# Redesigning an antibody against a FeoA-like protein

The target is a ferrous iron transporter FeoA-like domain-containing protein from Flavobacteriales. The binder, an antibody Fv, sits across a surface of loops, strands and a little helix.

Target: MQCTFAPVMILTEAPFGRHLILTQVLDADLEIKLLELGFDTQTKFSVLRQAPFNGPLTLRNEKTQIILRGEDAQMIEVSIV

Starting design: VH: EVQLVQSGGGLVQPGRSLRLSCTASGFRFEFYADSWVRQAPGKGLEWVGFIDIKYLGGTTEYAASVKGRFTISRDDSKSIAYLQMNSLKTEDTAVYYCTRPKQSRTYWGQGTLVTVSS VL: DVVMTQSPLSLPVTPGEPASISCRSSQSLLDSFGFSYLDWYLQKPGQSPQLLIYLADIRASGVPDRFSGSGSGTDFTLKISRVEAEDVGVYYCMQNYGDLRATFGPGTKVDIK

Predicted structure:
């Protein structure tokens, strides 16, 4: 029997290059910023890289690429799809 | 930091079985697939198979050369991946590596030699 | 299955000079996000392989900036701007497009001449 419950995964824990979807953003202002940048709960995206020392992450969806602070990435929950 | 420590291996006769283990530490093992790669003496790298994360179904895939004989499994509570090798052939002689695929750093185990010989 | 080829298979180099290795895949490795799922590994003598480049052009953590990757789709290149003695070994490209299935190229042996 396959496990049907996904563990909570924070964006900074996610594997690179796999398709992700947002499940929750723990900061309301960040959630609005992400939506304005084209990242909602129905948009697939991937992490391309993270700079050293908990530095910024580069995220990419089909339309755009953004850079997100490591601190902000810790406020974002995701699932692999 | 992130480590993949391998165990198992050794010398066996053709037709016998071995199980290799890959113990992970320093990361949330349940969020990452496990993959196996082998290298016959003096030869290049050959992908063997993978097991995906359990909440996506824990699906497995294998190279044609080992499909039906090898089985990859995982125990997320112990952070261990296993490679069960049955019906071993002399051409299975190789160093076997476990890996964490799709990564930004080198996450390979130290390698485990399997020798299949009469 | 995806077939990977590399050129040259053997590459003698002089320290301080540039080196270039080509890799080709039988199928496109490009996804809808614009990623090309092509990695480069170096296996130094007596060691396990180490990741140099992932997603065609992104240097792995701790890899010196003299290594660079380029290319997209089916044609890829690894460049070393100035070869050092520690760079000897066998260089493999690897595709991991789609699921987690992978295929390695045959390897390019880089030696100091």
């Amino acid at each position: 029997m396959q496990c049907t419950f996904a563990p909570v995964m924070i964006l900074t824990e996610a594997p690179f290059g796999r398709h992700l979807i947002l499940t929750q953003v723990l900061d309301a202002d960040l959630e609005i910023k992400l939506l304005e940048l084209g990242f909602d709960t129905q948009t697939k995206f991937s992490v391309l890289r993270q700079a050293p020392f908990n530095g910024p992450l580069t995220l990419r969806n089909e339309k755009t690429q953004i850079i997100l602070r490591g601190e902000d990435a810790q406020m974002i929950e995701v699932s692999i799809v | 930091e992130v480590q993949l420590v391998q165990s198992g291996g050794g010398l066996v006769q053709p037709g016998r079985s071995l199980r290799l283990s890959c113990t992970a530490s320093g990361f949330r093992f349940e969020f990452y697939a496990d993959s196996w790669v082998r290298q016959a003496p003096g030869k290049g790298l050959e992908w063997v198979g993978f097991i995906d994360i359990k909440y996506l179904g824990g699906t497995t895939e294998y190279a044609a050369s080992v499909k039906g004989r090898f089985t990859i499994s995982r125990d997320d509570s112990k952070s261990i991946a296993y490679l069960q090798m049955n019906s071993l052939k002399t051409e299975d002689t190789a160093v076997y590596y476990c890996t964490r695929p799709k990564q930004s750093r080198t996450y390979w185990g130290q390698g485990t030699l399997v020798t299949v010989s009469s | 299955d995806v077939v990977m080829t590399q050129s040259p298979l053997s590459l003698p180099v002089t320290p301080g000079e540039p080196a270039s290795i080509s890799c080709r895949s039988s199928q496109s490795l490009l996804d809808s996000f614009g990623f090309s799922y092509l990695d480069w590994y170096l296996q130094k003598p007596g060691q396990s392989p180490q990741l140099l480049i992932y997603l065609a052009d992104i240097r792995a953590s701790g890899v010196p900036d003299r290594f660079s990757g380029s290319g997209s789709g089916t044609d890829f290149t690894l460049k070393i701007s100035r070869v050092e003695a520690e760079d000897v070994g066998v260089y493999y490209c690897m595709q991991n497009y789609g699921d987690l299935r992978a295929t390695f190229g045959p390897g390019t042996k880089v030696d100091i001449k």

Numbering is sequential along each chain. The heavy chain meets target Pro7, Met9, Glu13, Pro15 and Ile80, while the light chain covers His19, Lys44–Arg49 and Arg60–Glu62. Both reach target Phe16 and Arg18.

Every structure and outcome here is a computer prediction, with nothing measured in a lab. Each mutant is built on, and compared with, the best design so far.

## Heavy-chain Y55V, light-chain D31T

Heavy-chain Tyr55 rests on target Ala6 and Pro7; light-chain Asp31 grazes His19. What is the expected binding outcome?

Result: Probably diminished binding. The mutant cannot be placed reliably, perhaps because valine covers less of that nonpolar loop.

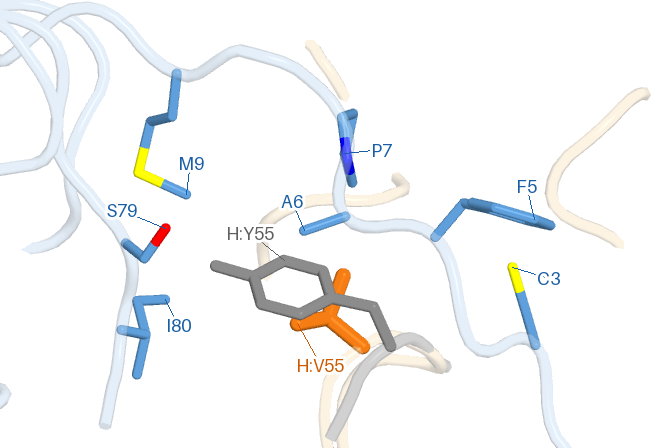
Heavy-chain Y55V on the earlier pose near target Ala6 and Pro7, with the old side chain gray, the new orange and the target blue. Only one of the repeated predictions is pictured each time, with dashes for its possible hydrogen bonds; some don't hold up in repeat predictions, and the text doesn't count them.

## Heavy-chain Y32I, K102L, S104T

Tyr32 hydrogen-bonds to target Glu13's backbone and leans on Pro15. Lys102 skims target Pro15–Arg18, and Ser104 touches Phe16. Do these substitutions hurt?

Result: Yes, predicted binding suffers. No dependable pose emerges, though isoleucine's inability to replace the tyrosine's hydrogen bond may contribute.

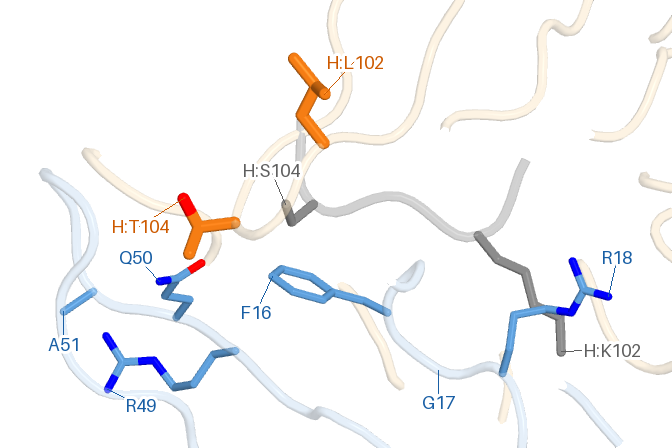
Heavy-chain S104T and K102L near target Phe16 and Arg18.

## Heavy-chain Y55H, L56F

Tyr55 covers target Ala6 and Pro7, while Leu56 meets target Ile80. What's the verdict?

Result: Unfavourable, with weaker predicted binding. Placement is again uncertain. Both mutants lacking Tyr55 hint that its large ring matters.

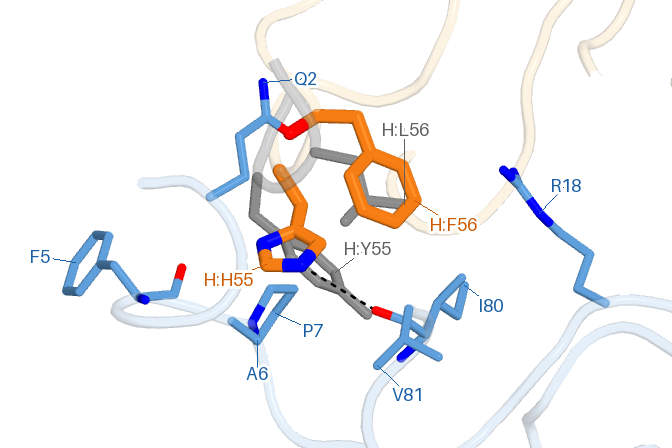
Heavy-chain Y55H and L56F near target Pro7 and Ile80.

## Heavy-chain S104N, light-chain F33L

Ser104 touches target Phe16. Phe33 nestles among target His19, Lys44, Phe45, Asn61 and Glu62, its backbone bonding to Arg60. Would this mutant bind better or worse?

Result: Better, as modelled, and both substitutions carry forward. Asn104 and Leu33 keep the same packing partners, while the Arg60 bond drops out. The contacts don't explain the gain.

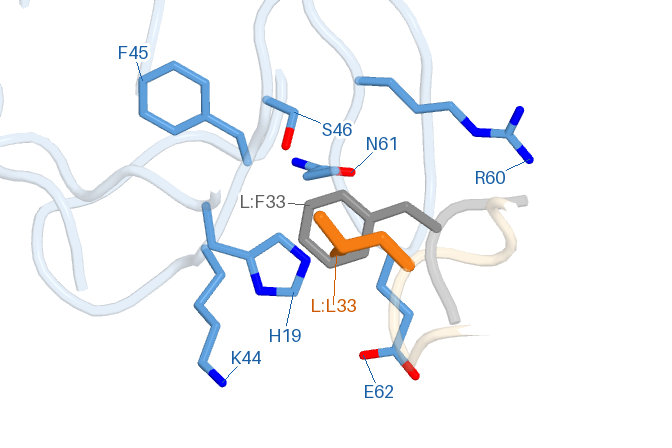
Light-chain F33L among target His19, Phe45 and Glu62.

## Heavy-chain T106R, light-chain L33F, A56T

Leu33 occupies the target's His19–Phe45 patch; Thr106 and Ala56 make no lasting contact. Might this mutant bind more poorly?

Result: Yes, poorer binding is expected, despite new hydrogen bonds to target Thr12 and His19. Phe33 misses target Asn61, so a rigid ring may fit less well than leucine.

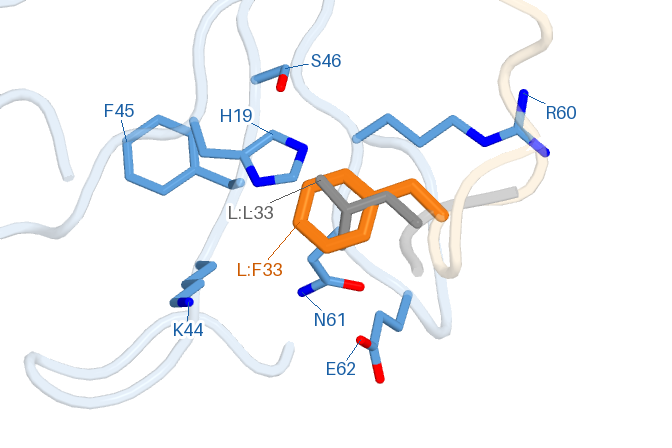
Light-chain L33F near target Phe45 and Asn61.

## Heavy-chain Y32M, light-chain L33N

Tyr32 holds target Glu13's backbone and Pro15; Leu33 lies against target His19 and Phe45. What outcome should we expect?

Result: Probably greatly diminished binding, with no trustworthy pose. Methionine lacks the bonding hydroxyl and asparagine gives up hydrophobic packing; either could be responsible.

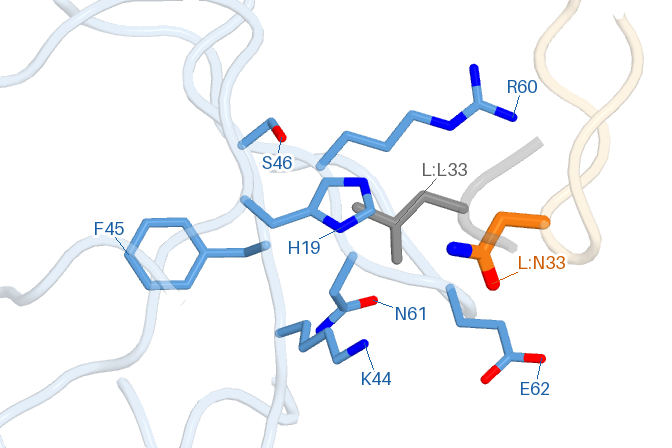
Light-chain L33N on the earlier pose near target His19 and Phe45.

## Heavy-chain F31Y, N104G, light-chain F35I

Phe31 contacts target Pro7, Met9 and Glu13, Asn104 meets target Phe16, and Phe35 spans target Ser46, Leu48 and Arg60. Does changing them hurt?

Result: No, it helps predicted binding greatly, and all three stay. Tyr31 keeps its packing and bonds to target Val8's backbone. Ile35 retains only target Leu48, while heavy-chain Ile53 gains Ile80.

Gly104 hardly reaches the target, but neighbouring Gln103 now bonds to the backbone of target Thr12 and Ala14. Glycine's flexibility may let that loop settle, though no substitution is isolated.

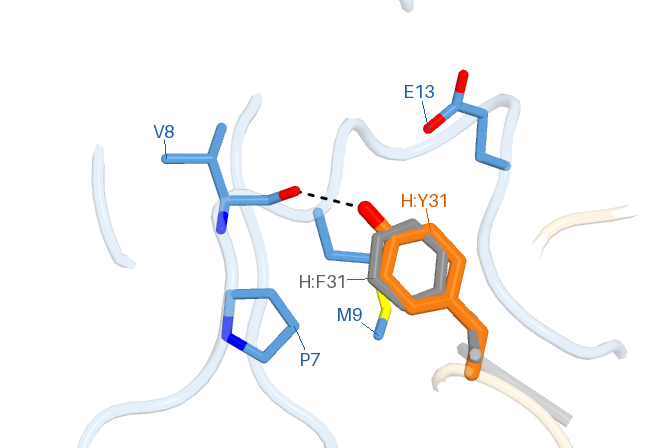
Heavy-chain F31Y beside target Pro7, Val8, Met9 and Glu13.

## Heavy-chain Y31L, light-chain S32D, L33I

Tyr31 bonds to target Val8, Ser32 brushes target His19 and Glu62, and Leu33 fills its patch. What's the verdict here?

Result: Unfavourable; modelled binding weakens. Asp32 gains a salt bridge to target Lys44, and Ile33 trades target His19 for an Arg60 bond. Leu31 loses target Val8 and Glu13, and heavy-chain Gln103's bonds vanish, probably outweighing the gains.

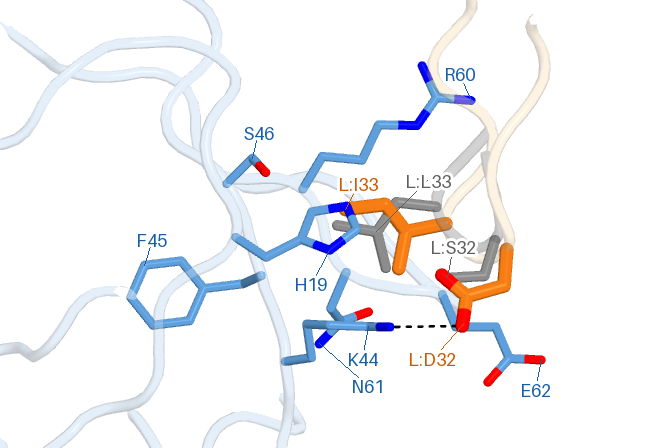
Light-chain L33I and S32D near target His19 and Lys44.

## Light-chain S32T, G34H, Y54I

Ser32 lies at the interface's edge, and Gly34's backbone bonds to target Arg60. Framework Tyr54 presses on target Phe16 and bonds to Leu48's backbone. Better or worse?

Result: Far worse, the prediction suggests. Thr32 and His34 behave much like their predecessors, but Ile54 loses the bond and most packing, making it the likeliest cause. Heavy-chain contacts with target Val8 and Ile80 also slip.

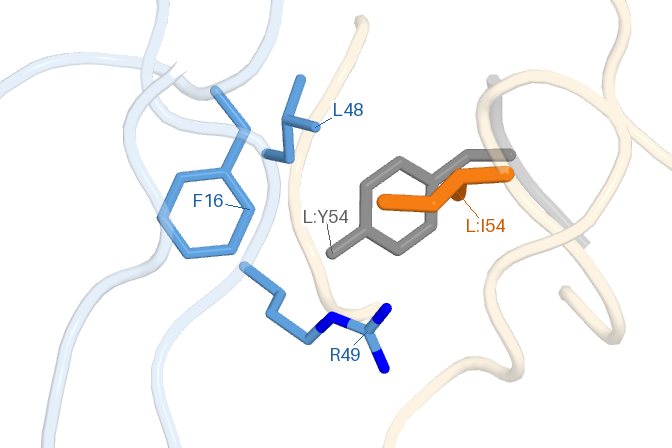
Light-chain Y54I near target Phe16 and Leu48.

## Light-chain Y54F, L55E

Tyr54 bridges target Phe16 and Leu48; Leu55 covers target Gly17 and Leu48. Might binding be poorer?

Result: Yes, much poorer binding is expected. Glu55 forms a salt bridge with target Arg49, but the pose shifts and Phe54 loses steady contact. The missing hydroxyl, or a charge beside hydrophobic Leu48, could explain it.

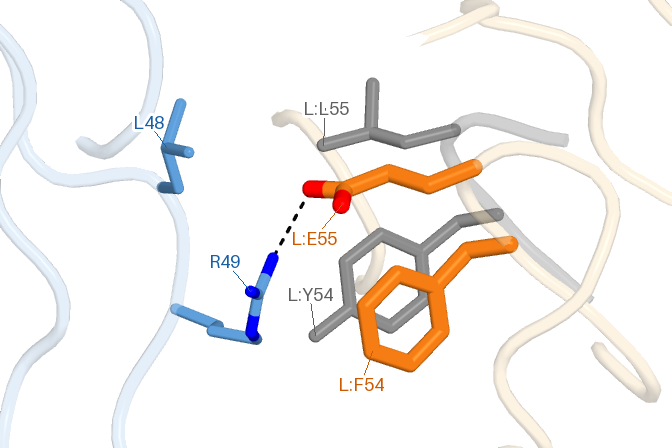
Light-chain L55E and Y54F near target Leu48 and Arg49, with the old binder laid onto the new pose.

## Heavy-chain Y31W, light-chain L33Y

Tyr31 engages target Pro7–Met9 and Glu13; Leu33 touches target His19, Phe45, Asn61 and Glu62. What is the expected outcome?

Result: Probably diminished binding. Trp31 loses target Pro7 and Val8, and Tyr33 loses target Phe45 while gaining a backbone bond to Arg60. The extra bulk may suit either spot poorly.

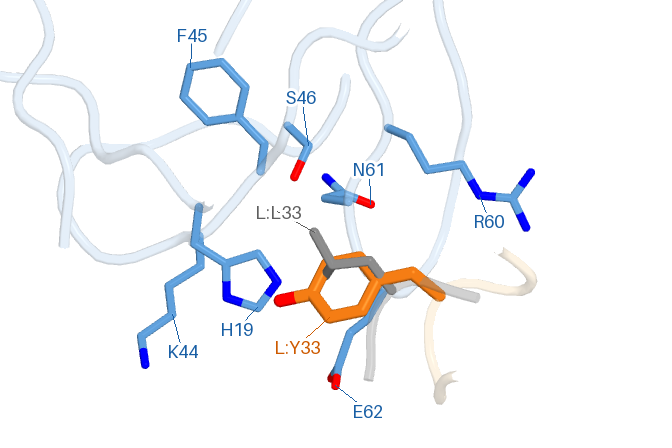
Light-chain L33Y near target Phe45 and Arg60.

## Heavy-chain Y31F, light-chain L33F, I35F

These residues touch target Val8, Phe45 and Leu48, respectively. Does restoring their original phenylalanines hurt?

Result: Yes, predicted binding falls sharply. Phe31 lacks the hydroxyl for target Val8. Both light-chain rings reach target Arg60, but light-chain Gly34 and Leu55 lose their contacts, suggesting the rings displace their neighbours.

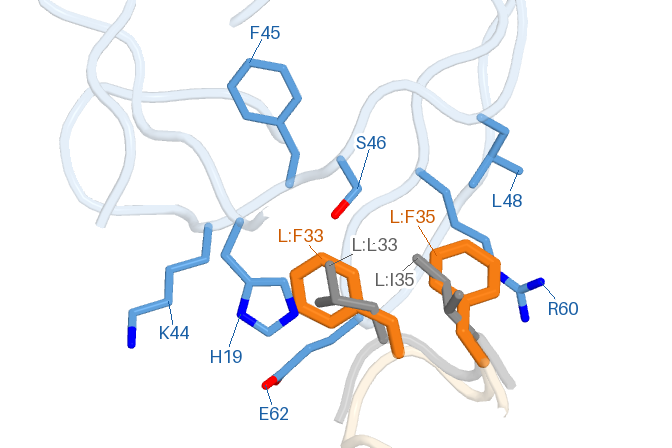
Light-chain L33F and I35F near target Leu48 and Arg60.

## Heavy-chain Y55S, Q103K, G104N

Tyr55 covers target Phe5–Pro7, Gln103 bonds to target Thr12 and Ala14, and Gly104 skims target Phe16. What's the verdict?

Result: Strongly unfavourable for predicted binding, and the pose moves. Ser55 keeps only target Pro7, Lys103 swaps its target Ala14 bond for Gln50, and Asn104 regains target Phe16. Lost aromatic packing and altered bonding may both contribute.

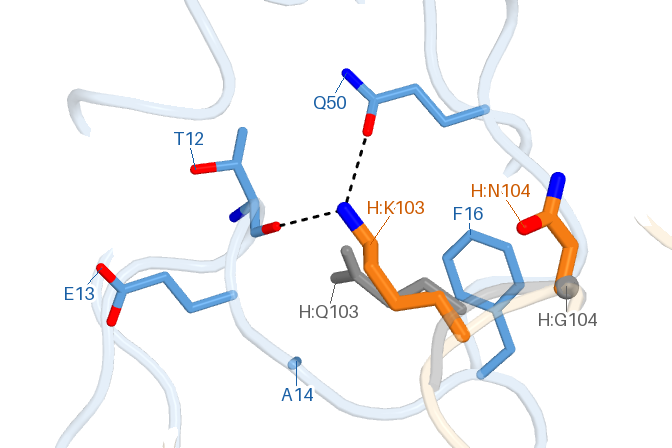
Heavy-chain Q103K and G104N near target Thr12, Ala14, Phe16 and Gln50.

## Light-chain Y37H, G98R

Tyr37 touches target Gly17 and bonds to its backbone; Gly98 has no regular partner. Would binding be better or worse?

Result: Better, by prediction, and both substitutions are kept. His37 stays on target Gly17 without the bond, and Arg98 makes no stable contact. Light-chain Ile35 gains target Arg60, while heavy-chain Leu56 loses Ile80. These contacts leave the improvement unexplained.

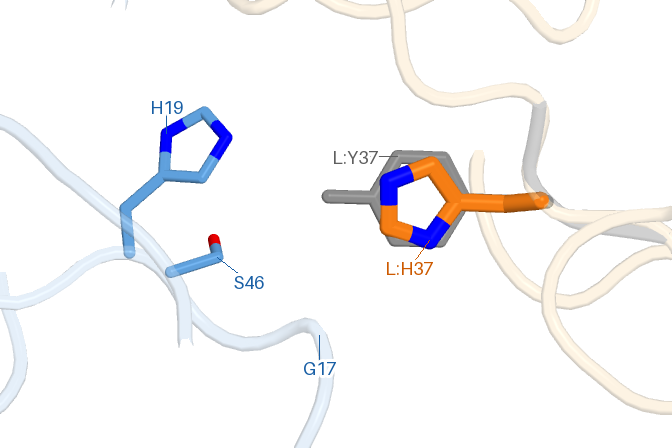
Light-chain Y37H near target Gly17, His19 and Ser46.

## Light-chain L55P, I58V

Leu55 rests on target Gly17 and Leu48, and Ile58 on target Leu48 and Arg49. Might this mutant bind more poorly?

Result: Yes, far poorer binding is expected. Pro55 only grazes target Leu48, Val58 keeps just target Arg49, and heavy-chain Gln103's bonds disappear. Shorter side chains probably leave Leu48 exposed, and proline may distort the loop.

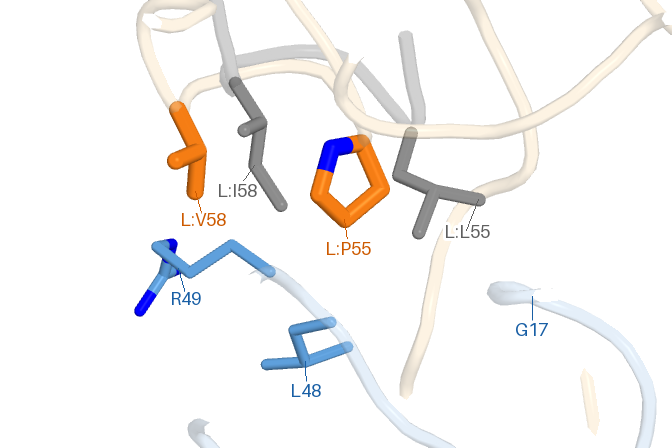
Light-chain I58V and L55P near target Gly17, Leu48 and Arg49.

## The final design

The overall best carries heavy-chain F31Y and S104G with light-chain F33L, F35I, Y37H and G98R. Its interface is confidently modelled, and predicted binding is far better than at the start.

Final design: VH: EVQLVQSGGGLVQPGRSLRLSCTASGFRFEYYADSWVRQAPGKGLEWVGFIDIKYLGGTTEYAASVKGRFTISRDDSKSIAYLQMNSLKTEDTAVYYCTRPKQGRTYWGQGTLVTVSS VL: DVVMTQSPLSLPVTPGEPASISCRSSQSLLDSLGISHLDWYLQKPGQSPQLLIYLADIRASGVPDRFSGSGSGTDFTLKISRVEAEDVGVYYCMQNYRDLRATFGPGTKVDIK

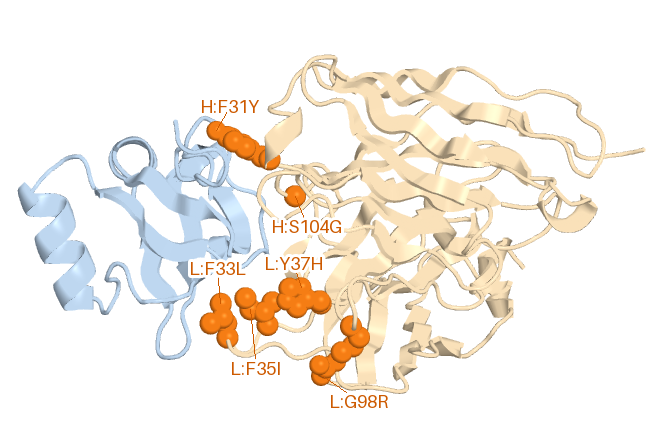
The final complex, with the target pale blue, the binder pale orange and substituted side chains as orange spheres.

## What this target wants

Because substitutions come in groups, preferences at single positions are inferences. The predictions favour side chains that pack while hydrogen-bonding to the target's backbone: heavy-chain Tyr32, Tyr55 and Gln103, and light-chain Tyr54. They also favour heavy-chain Gly104 and Tyr31, although the latter's bond to target Val8 is absent from the final model. Heavy-chain Arg28 and Asp52, never varied, form salt bridges with target Glu13 and Arg18.

On the light chain, they favour medium-sized aliphatic residues: Leu33 against target His19 and Phe45, and Ile35, Leu55 and Ile58 around target Leu48. The light-chain pair His37 and Arg98 is favoured too, for unclear reasons.

They disfavour rings at light-chain positions 33 and 35, thinner coverage of target Leu48, and new salt bridges that come at the expense of packing and backbone hydrogen bonds.